The binder, an antibody Fv, covers a mostly helical surface of a stress-inducible protein from Papaver. At one side, lysines cluster around a short loop; at the other, leucines and a methionine form a hydrophobic patch.

Target: MKGAEAFQEKQYSLAALWYSKALEIAPTDATLLSNRSSCHAYKQKGLEALKDATECISLRPDWPKAHYRAGVALSILKMYGKAADAFLKGLKLDPENKELEDAFRMLMKLD

Starting Fv: VH: EVKLEESGGGLVQPGGSMKLSCVASGIDFSKEYMSWVRQSPEKGLEWVAEIKDESDGYATHYAASVKGRFTISRDDSKSSVYLQMNNLRPEDTGIYYCTTIDKSNRVLVYWGQGTSLTVSS VL: DIVLTQSPASLAVSLGQRATISCRASESLEVDGYNALNWFQQRPGQPPKLLIYAASNLESGVPARFSGSGSGTDFSLNIHPMEEDDTAMYFCQQSYEKPYTFGGGTKLEIK

Modelled complex:
């Protein structure tokens, strides 16, 4: 709850701290990892975002959002080919996902 | 051109103190993560400390070998990063480099020329 | 802490030939295709200079005769063709986790 409130107020470093405290209690909660990855991505911390997203994928490999988080992190790291692969994996799991479609389309404009 | 210029090194007795400074130019210093790395013949290159920017609350991190003895700090108005070193030991002897750390990938991108510290009786 | 082991400790290479320096990490440095391994050159009396980041990406202003490869725990720096100005110490360094650590170095000389 406190992490989500900080996130909504665009206080991403604070949000990441609250999600980290929650992960001390629930270290295998994929939702918390996804949220922290997003905080790191907004701060342009590509490697931190990718680590959280990758662990999120290992816990829930069939969750489209986990692959979306990896794609975003890989884009920040300028790994555009790998980012496209991640977004496509998410789209295979949820073909009508607008968030993934938009992210893939945006990436192709950069590439 | 990015330029990092260290100063403040010298000779000091064991148990003594020294403060290193590094002045940056050619970058937006207030948005950079800064670091110190030291080099000695015995131990090679060793990362020493890091300080983040204001948006991360100026958070600091230290190598275990210096934690509790060294304090990294910065003054954004002077584009400067500092390393206060207390209770110095002979194994702290080396060349100390000021560096930047890229936020996205944690690469140590820019390095200064270094300043020499000798801790000896 | 992640230990980086370089080999050989010293290498002599004829002008125009290929120099190959190896770096082995005690733990994988790879996150979803991103390899957090960097290479530095240090000429006598100078600070380290970044050559290659993320295992294979050439830093701006570095000559194309330098290249990097590898993934996970095994990485290589290649110099081809060897030139006189390439006489230096070479270090691998990992950005995967704190404390950031360096290899012991490889001394490269003209044969």
């Amino acid at each position: 709850m406190k992490g989500a409130e900080a996130f909504q107020e665009k206080q991403y470093s604070l949000a990441a701290l609250w999600y980290s405290k929650a992960l001390e209690i629930a270290p295998t909660d994929a939702t918390l990892l996804s949220n922290r990855s997003s905080c790191h991505a907004y701060k342009q911390k590509g490697l931190e975002a990718l680590k959280d997203a990758t662990e999120c994928i290992s816990l829930r490999p069939d969750w489209p959002k986990a692959h979306y988080r990896a794609g975003v992190a890989l884009s920040i790291l300028k790994m555009y080919g790998k980012a496209a692969d991640a977004f496509l994996k998410g789209l295979k799991l949820d073909p009508e996902n607008k968030e993934l479609e938009d992210a893939f389309r945006m990436l192709m404009k950069l590439d | 051109e990015v330029k990092l210029e260290e100063s403040g090194g010298g000779l000091v007795q064991p148990g003594g103190s020294m403060k290193l400074s590094c002045v940056a130019s050619g970058i937006d210093f207030s948005k950079e993560y800064m670091s110190w790395v030291r080099q000695s013949p015995e131990k090679g290159l060793e990362w020493v400390a890091e300080i983040k920017d204001e948006s991360d609350g100026y958070a600091t991190h230290y190598a275990a070998s210096v934690k509790g003895r060294f304090t990294i700090s910065r003054d954004d108005s002077k584009s400067s990063v500092y390393l206060q070193m207390n209770n110095l030991r002979p194994e702290d002897t080396g060349i100390y480099y000021c560096t930047t750390i890229d936020k996205s990938n944690r690469v140590l991108v820019y390095w200064g020329q270094g300043t020499s510290l000798t801790v000896s009786s | 802490d992640i230990v980086l082991t370089q080999s050989p400790a010293s290498l002599a290479v004829s002008l125009g030939q290929r120099a190959t320096i190896s770096c082995r990490a005690s733990e994988s440095l790879e996150v979803d295709g991103y390899n957090a391994l960097n290479w530095f050159q240090q000429r006598p009396g100078q600070p380290p200079k970044l050559l290659i980041y993320a295992a294979s990406n050439l830093e701006s202003g570095v000559p194309a005769r330098f290249s990097g490869s590898g993934s996970g725990t095994d990485f290589s720096l290649n110099i081809h063709p060897m030139e006189e100005d390439d006489t230096a110490m070479y270090f691998c360094q990992q950005s995967y986790e704190k404390p950031y650590t360096f290899g012991g170095g490889t001394k490269l000389e003209i044969k």

Binder residues carry H: or L: for the heavy or light chain, target residues have no prefix, and numbering is sequential along each chain. All structures and outcomes here are computed and would need experiments to confirm them.

Initially, CDR-H2 faces S13, K43 and K45, CDR-H3 lies along G46 to E48, and the light chain covers L47, L50, K51, L77 and M79. Each round mutates the parent, the best design so far, and is ranked against it.

## Round 1

The combination of H:D56Y, H:S104G and L:S95N ranks far worse. In the parent, H:D56 hydrogen-bonds to S13 and forms salt bridges with K43 and K45, while the H:S104 backbone pairs with those of G46 and L47. L:S95 only grazes L47. The variant cannot be placed reliably, so losing the carboxylate is a plausible cause, but an unproven one.

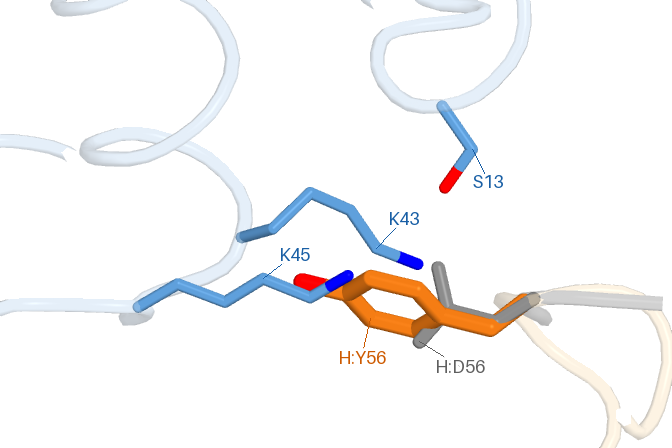
H:D56Y overlaid on the parent's pose near S13, K43 and K45, with the old side chain gray, the new one orange and target residues blue. Each close-up shows one of several predicted models, with close polar atoms joined by dashes; the text follows the consensus of the predictions, so the two can differ.

## Round 2

With H:G57L, L:D32M and L:K98L, the design ranks better and becomes the parent. L:D32 rests against L50 alone, whereas methionine also reaches T54, I57 and A70. A flexible, nonpolar side chain probably suits this largely hydrophobic surface better than a carboxylate. Neither new leucine makes a lasting target contact, though either could contribute indirectly.

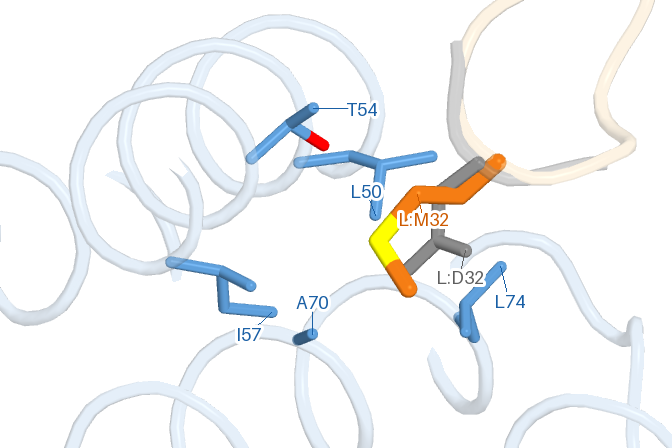
L:D32M beside L50, T54, I57, A70 and L74.

## Round 3

H:D56N, H:K103W and H:R106Q together rank far worse. H:N56 keeps the bond to S13 but reduces the K45 salt bridge to a hydrogen bond. H:Q106 does the same at E48 and gives up the arginine's packing against L47 and E48. H:103 stays peripheral. Since hydrogen bonds survive at both sites, the missing charges look like the main cost.

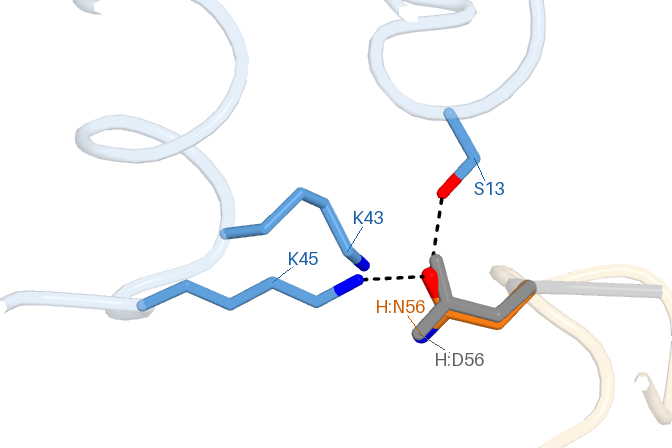
H:D56N with S13, K43 and K45.

## Round 4

A variant carrying H:D56E, L:Y34K and L:Y96W ranks far worse, and its position on the target is uncertain. The parent's L:Y34 lies against L47, L77 and M79, an unfavorable setting for lysine's charge. Glutamate preserves the charge at H:56 but may be too long. The effect of replacing L:Y96, beside K51, cannot be separated out.

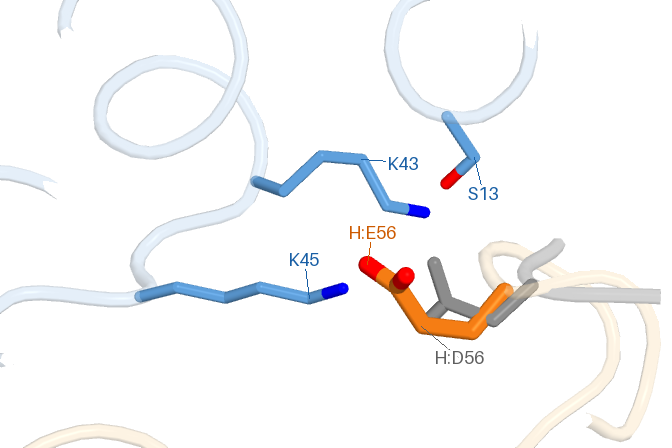
H:D56E superimposed on the parent's pose, with S13, K43 and K45.

## Round 5

Next come H:S55T, H:D56W and H:S104E, which rank far worse. In the parent, H:S55 bonds to K43 and, through its backbone, to S13, reinforcing H:D56. No dependable complex emerges for the variant, but a bulky indole in place of the acid would be expected to disrupt this polar cluster.

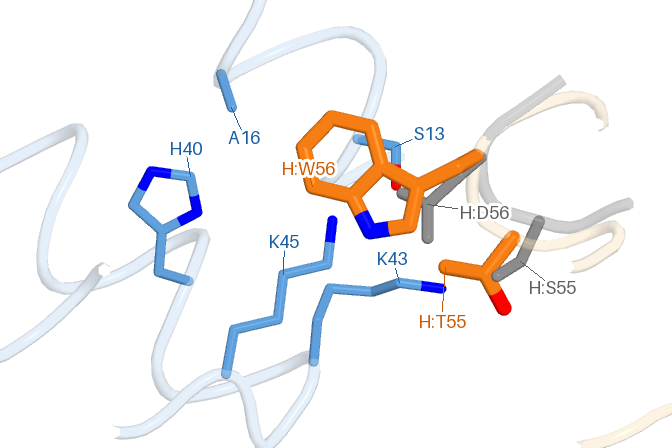
H:D56W and H:S55T laid onto the parent's pose near S13, A16, H40, K43 and K45.

## Round 6

Introducing H:S55R, H:L57V and H:S104D makes the design rank far worse. The contacts do not readily explain this. H:D104 keeps the backbone pairing and adds contact with I76 and a salt bridge to K78, H:R55 makes backbone hydrogen bonds with S13 and K43, and H:V57 stays unengaged. Placing arginine near lysines, or partly burying aspartate, may outweigh the gains.

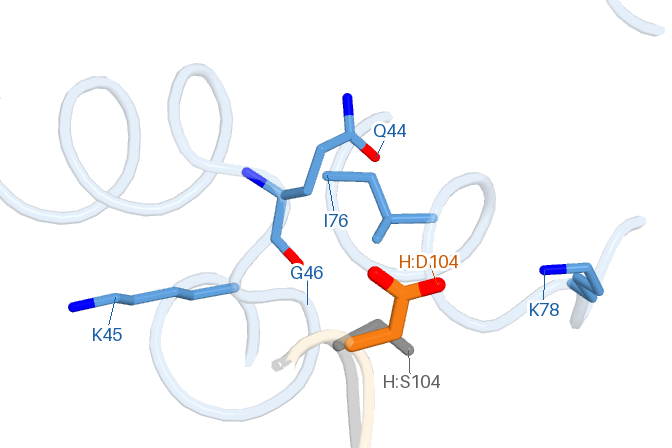
H:S104D among Q44, K45, G46, I76 and K78.

## Round 7

The light-chain mutations L:M32Q, L:Y34L and L:Y96R rank far worse, leaving no trustworthy placement. They replace the methionine and aromatic ring that cover the hydrophobic patch. They also put a positive charge where L:Y96 lies along K51, so repulsion may compound poorer packing.

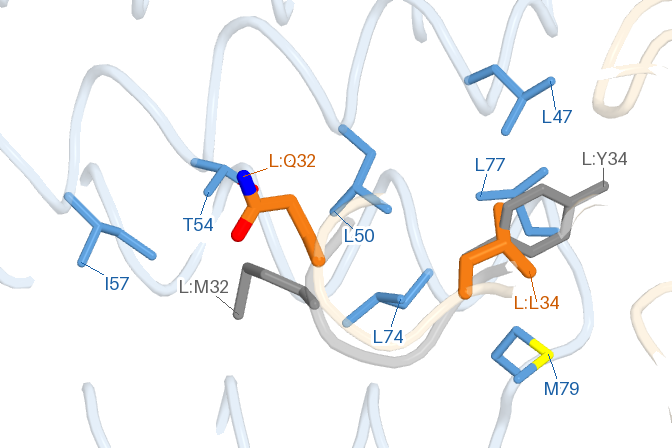
L:M32Q and L:Y34L with L47, L50, T54, I57, L74, L77 and M79.

## Round 8

Combined, H:Y33L, H:D56R and L:Y96R rank far worse. K45 stands to lose both its hydrogen bond from H:Y33 and its salt bridge from H:D56. The variant's binding mode is unresolved, but in the parent's geometry both arginines would face lysines, which suggests a charge mismatch.

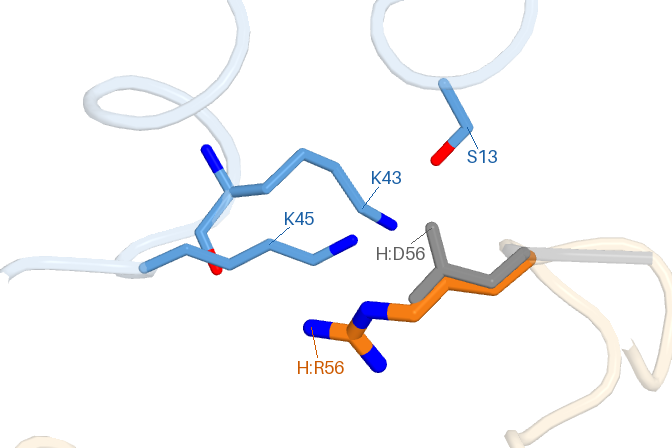
H:D56R overlaid on the parent's pose beside S13, K43 and K45.

## Round 9

The design with H:S55D, H:S104R and L:Y96R ranks far worse. The modelled binder shifts to a different site: H:R104 meets L110 and D111 instead of G46 and L47, while H:D55 and L:R96 merely brush M79 and L88, respectively. L:V31 also loses T54. The new salt bridge to D111 apparently cannot compensate for the abandoned contacts.

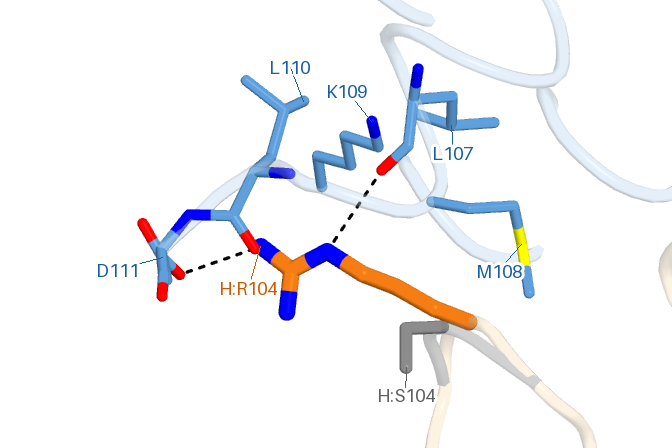
H:S104R near L107, M108, K109, L110 and D111, with the parent laid onto the new pose.

## Round 10

H:K103N, H:S104L and L:M32Q rank far worse as a set. H:L104 reaches I76 and L77 but loses the backbone bond to G46. L:Q32 keeps L50 and T54 and trades I57 and A70 for L74, while H:103 remains marginal. Disturbed backbone pairing and a polar amide among leucines are both plausible costs.

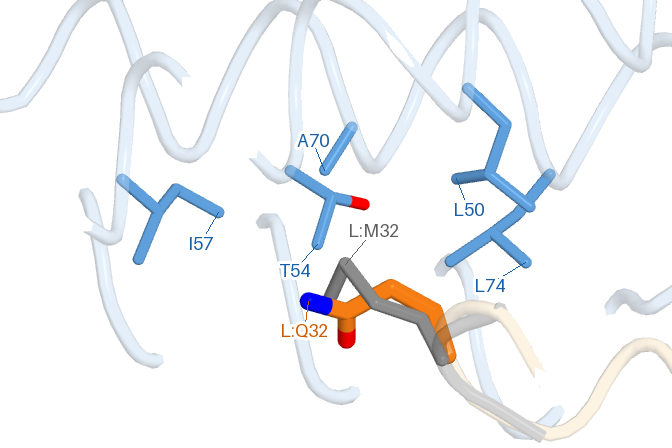
L:M32Q against L50, T54, I57, A70 and L74.

## Round 11

With H:S104A, L:Y34F and L:Y96W, the variant ranks better, and all three pass into the new parent. H:A104 keeps the backbone bonds to G46 and L47 and adds one to Q44. L:F34 covers L47, L77 and M79 without the hydroxyl, and L:W96 retains the packing and backbone bond at K51. Alanine may seat the loop more snugly, though no mutation can be credited alone.

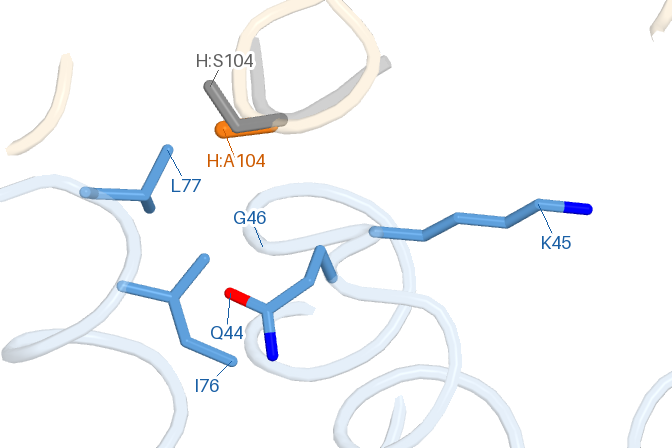
H:S104A with Q44, K45, G46, I76 and L77.

## Round 12

After H:Y33T, H:Y58L and H:K103S, the design ranks about the same, so the parent stays. H:T33 gives up the tyrosine's hydrogen bond and packing with K45, H:58 still has no stable contact, and H:103 still skims the loop. Elsewhere, H:L57 gains contact with S13 and H:D56 loses the bridge to K43 that it makes in this parent. These losses seem tolerable, or are offset.

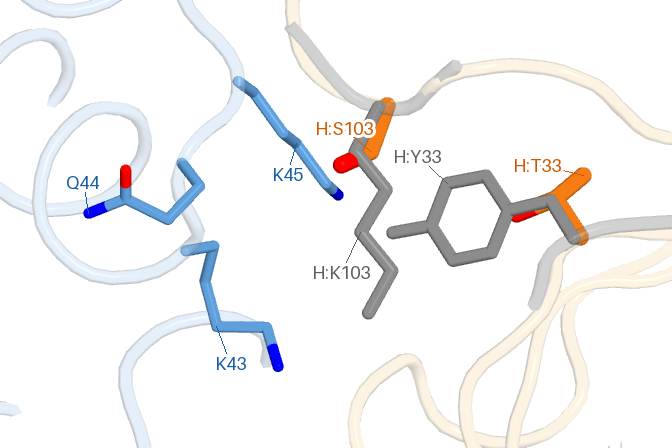
H:K103S and H:Y33T near K43, Q44 and K45.

## Round 13

The trio H:D56T, L:F34H and L:S95P ranks far worse and yields no reliable complex. Threonine cannot reproduce the salt bridges to K43 and K45, and histidine is more polar than the phenylalanine against L47, L77 and M79. Although L:S95 hardly meets the target, proline there could distort CDR-L3.

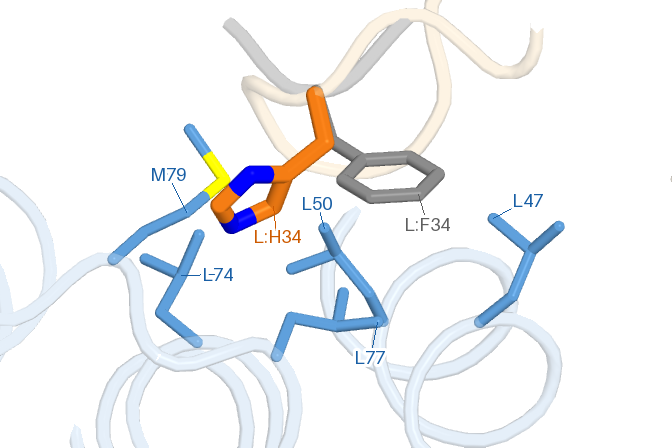
L:F34H superimposed on the parent's pose, with L47, L50, L74, L77 and M79.

## Round 14

With L:V31T, L:F34L and L:S95N, the design ranks worse. L:T31 keeps L50 and exchanges packing against T54 for a hydrogen bond. L:L34 retains the ring's partners and adds L50, while L:N95 stays at the fringe of L47. However, H:A104 loses its bond to Q44 and L:M32 loses T54, suggesting that local changes unsettle the wider fit.

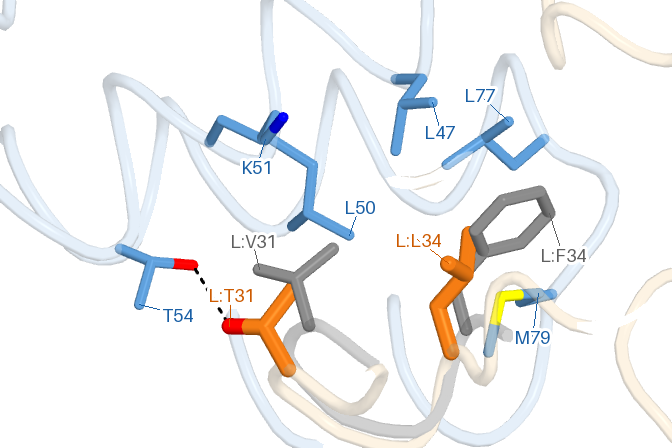
L:F34L and L:V31T beside L47, L50, K51, T54, L77 and M79.

## Round 15

H:K103D, L:M32A and the reversion L:F34Y rank far worse. L:A32 touches only L50, where methionine also covers T54, A70 and L74. H:D103 settles against K45, but H:Y33 loses its packing there and H:A104 its bond to Q44. Because L:Y34 keeps the same partners and was present in earlier parents, shortening L:32 is the likelier culprit, though H:D103 may share the blame.

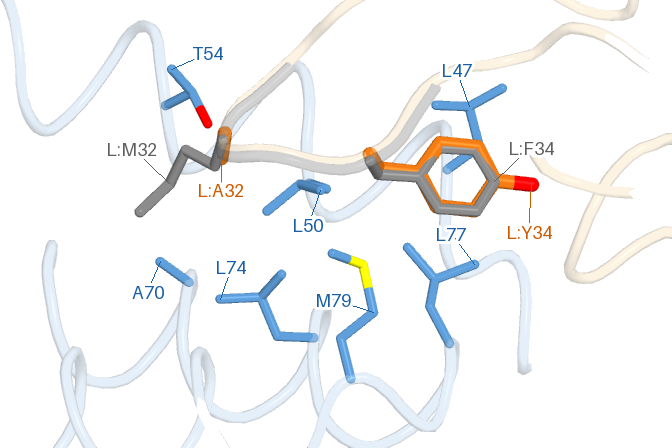
L:M32A and L:F34Y with L47, L50, T54, A70, L74, L77 and M79.

## What the target wants

The best design comes from round 11 and ranks far better than the start, with a confidently predicted interface. It carries H:G57L, H:S104A, L:D32M, L:Y34F, L:Y96W and L:K98L.

Final Fv: VH: EVKLEESGGGLVQPGGSMKLSCVASGIDFSKEYMSWVRQSPEKGLEWVAEIKDESDLYATHYAASVKGRFTISRDDSKSSVYLQMNNLRPEDTGIYYCTTIDKANRVLVYWGQGTSLTVSS VL: DIVLTQSPASLAVSLGQRATISCRASESLEVMGFNALNWFQQRPGQPPKLLIYAASNLESGVPARFSGSGSGTDFSLNIHPMEEDDTAMYFCQQSWELPYTFGGGTKLEIK

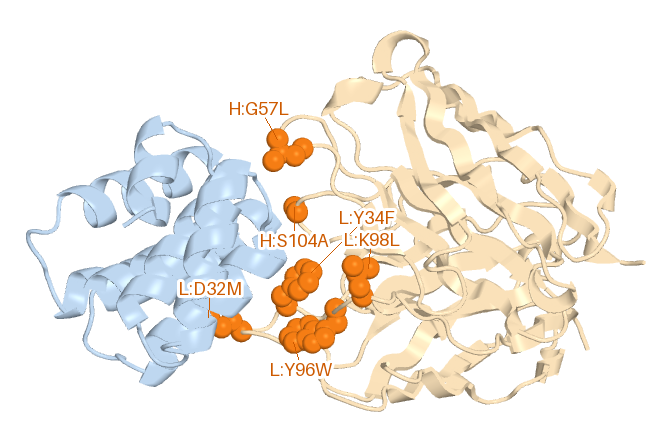
The final complex, with the target pale blue, the binder pale orange and side chains that differ from the start as orange spheres.

On the polar side, the predictions favor complementary charges: aspartate at H:56 for K43 and K45, supported by serine at H:55, and arginine at H:106 for E48. Between them, they favor alanine or serine at H:104, whose backbone pairs with the target's. Every variant that replaces H:D56, or puts glycine or a larger residue at H:104, ranks far worse, although always alongside other mutations.

On the hydrophobic side, they favor a long nonpolar side chain at L:32, valine beside it at L:31, and a phenyl ring at L:34 over L47, L77 and M79, with an aromatic at L:96 along K51. H:33, H:58 and H:103 appear to allow some change. The predictions argue against arginine facing the target's lysines, short or polar residues at L:32, and extra side-chain contacts gained at the expense of backbone pairing.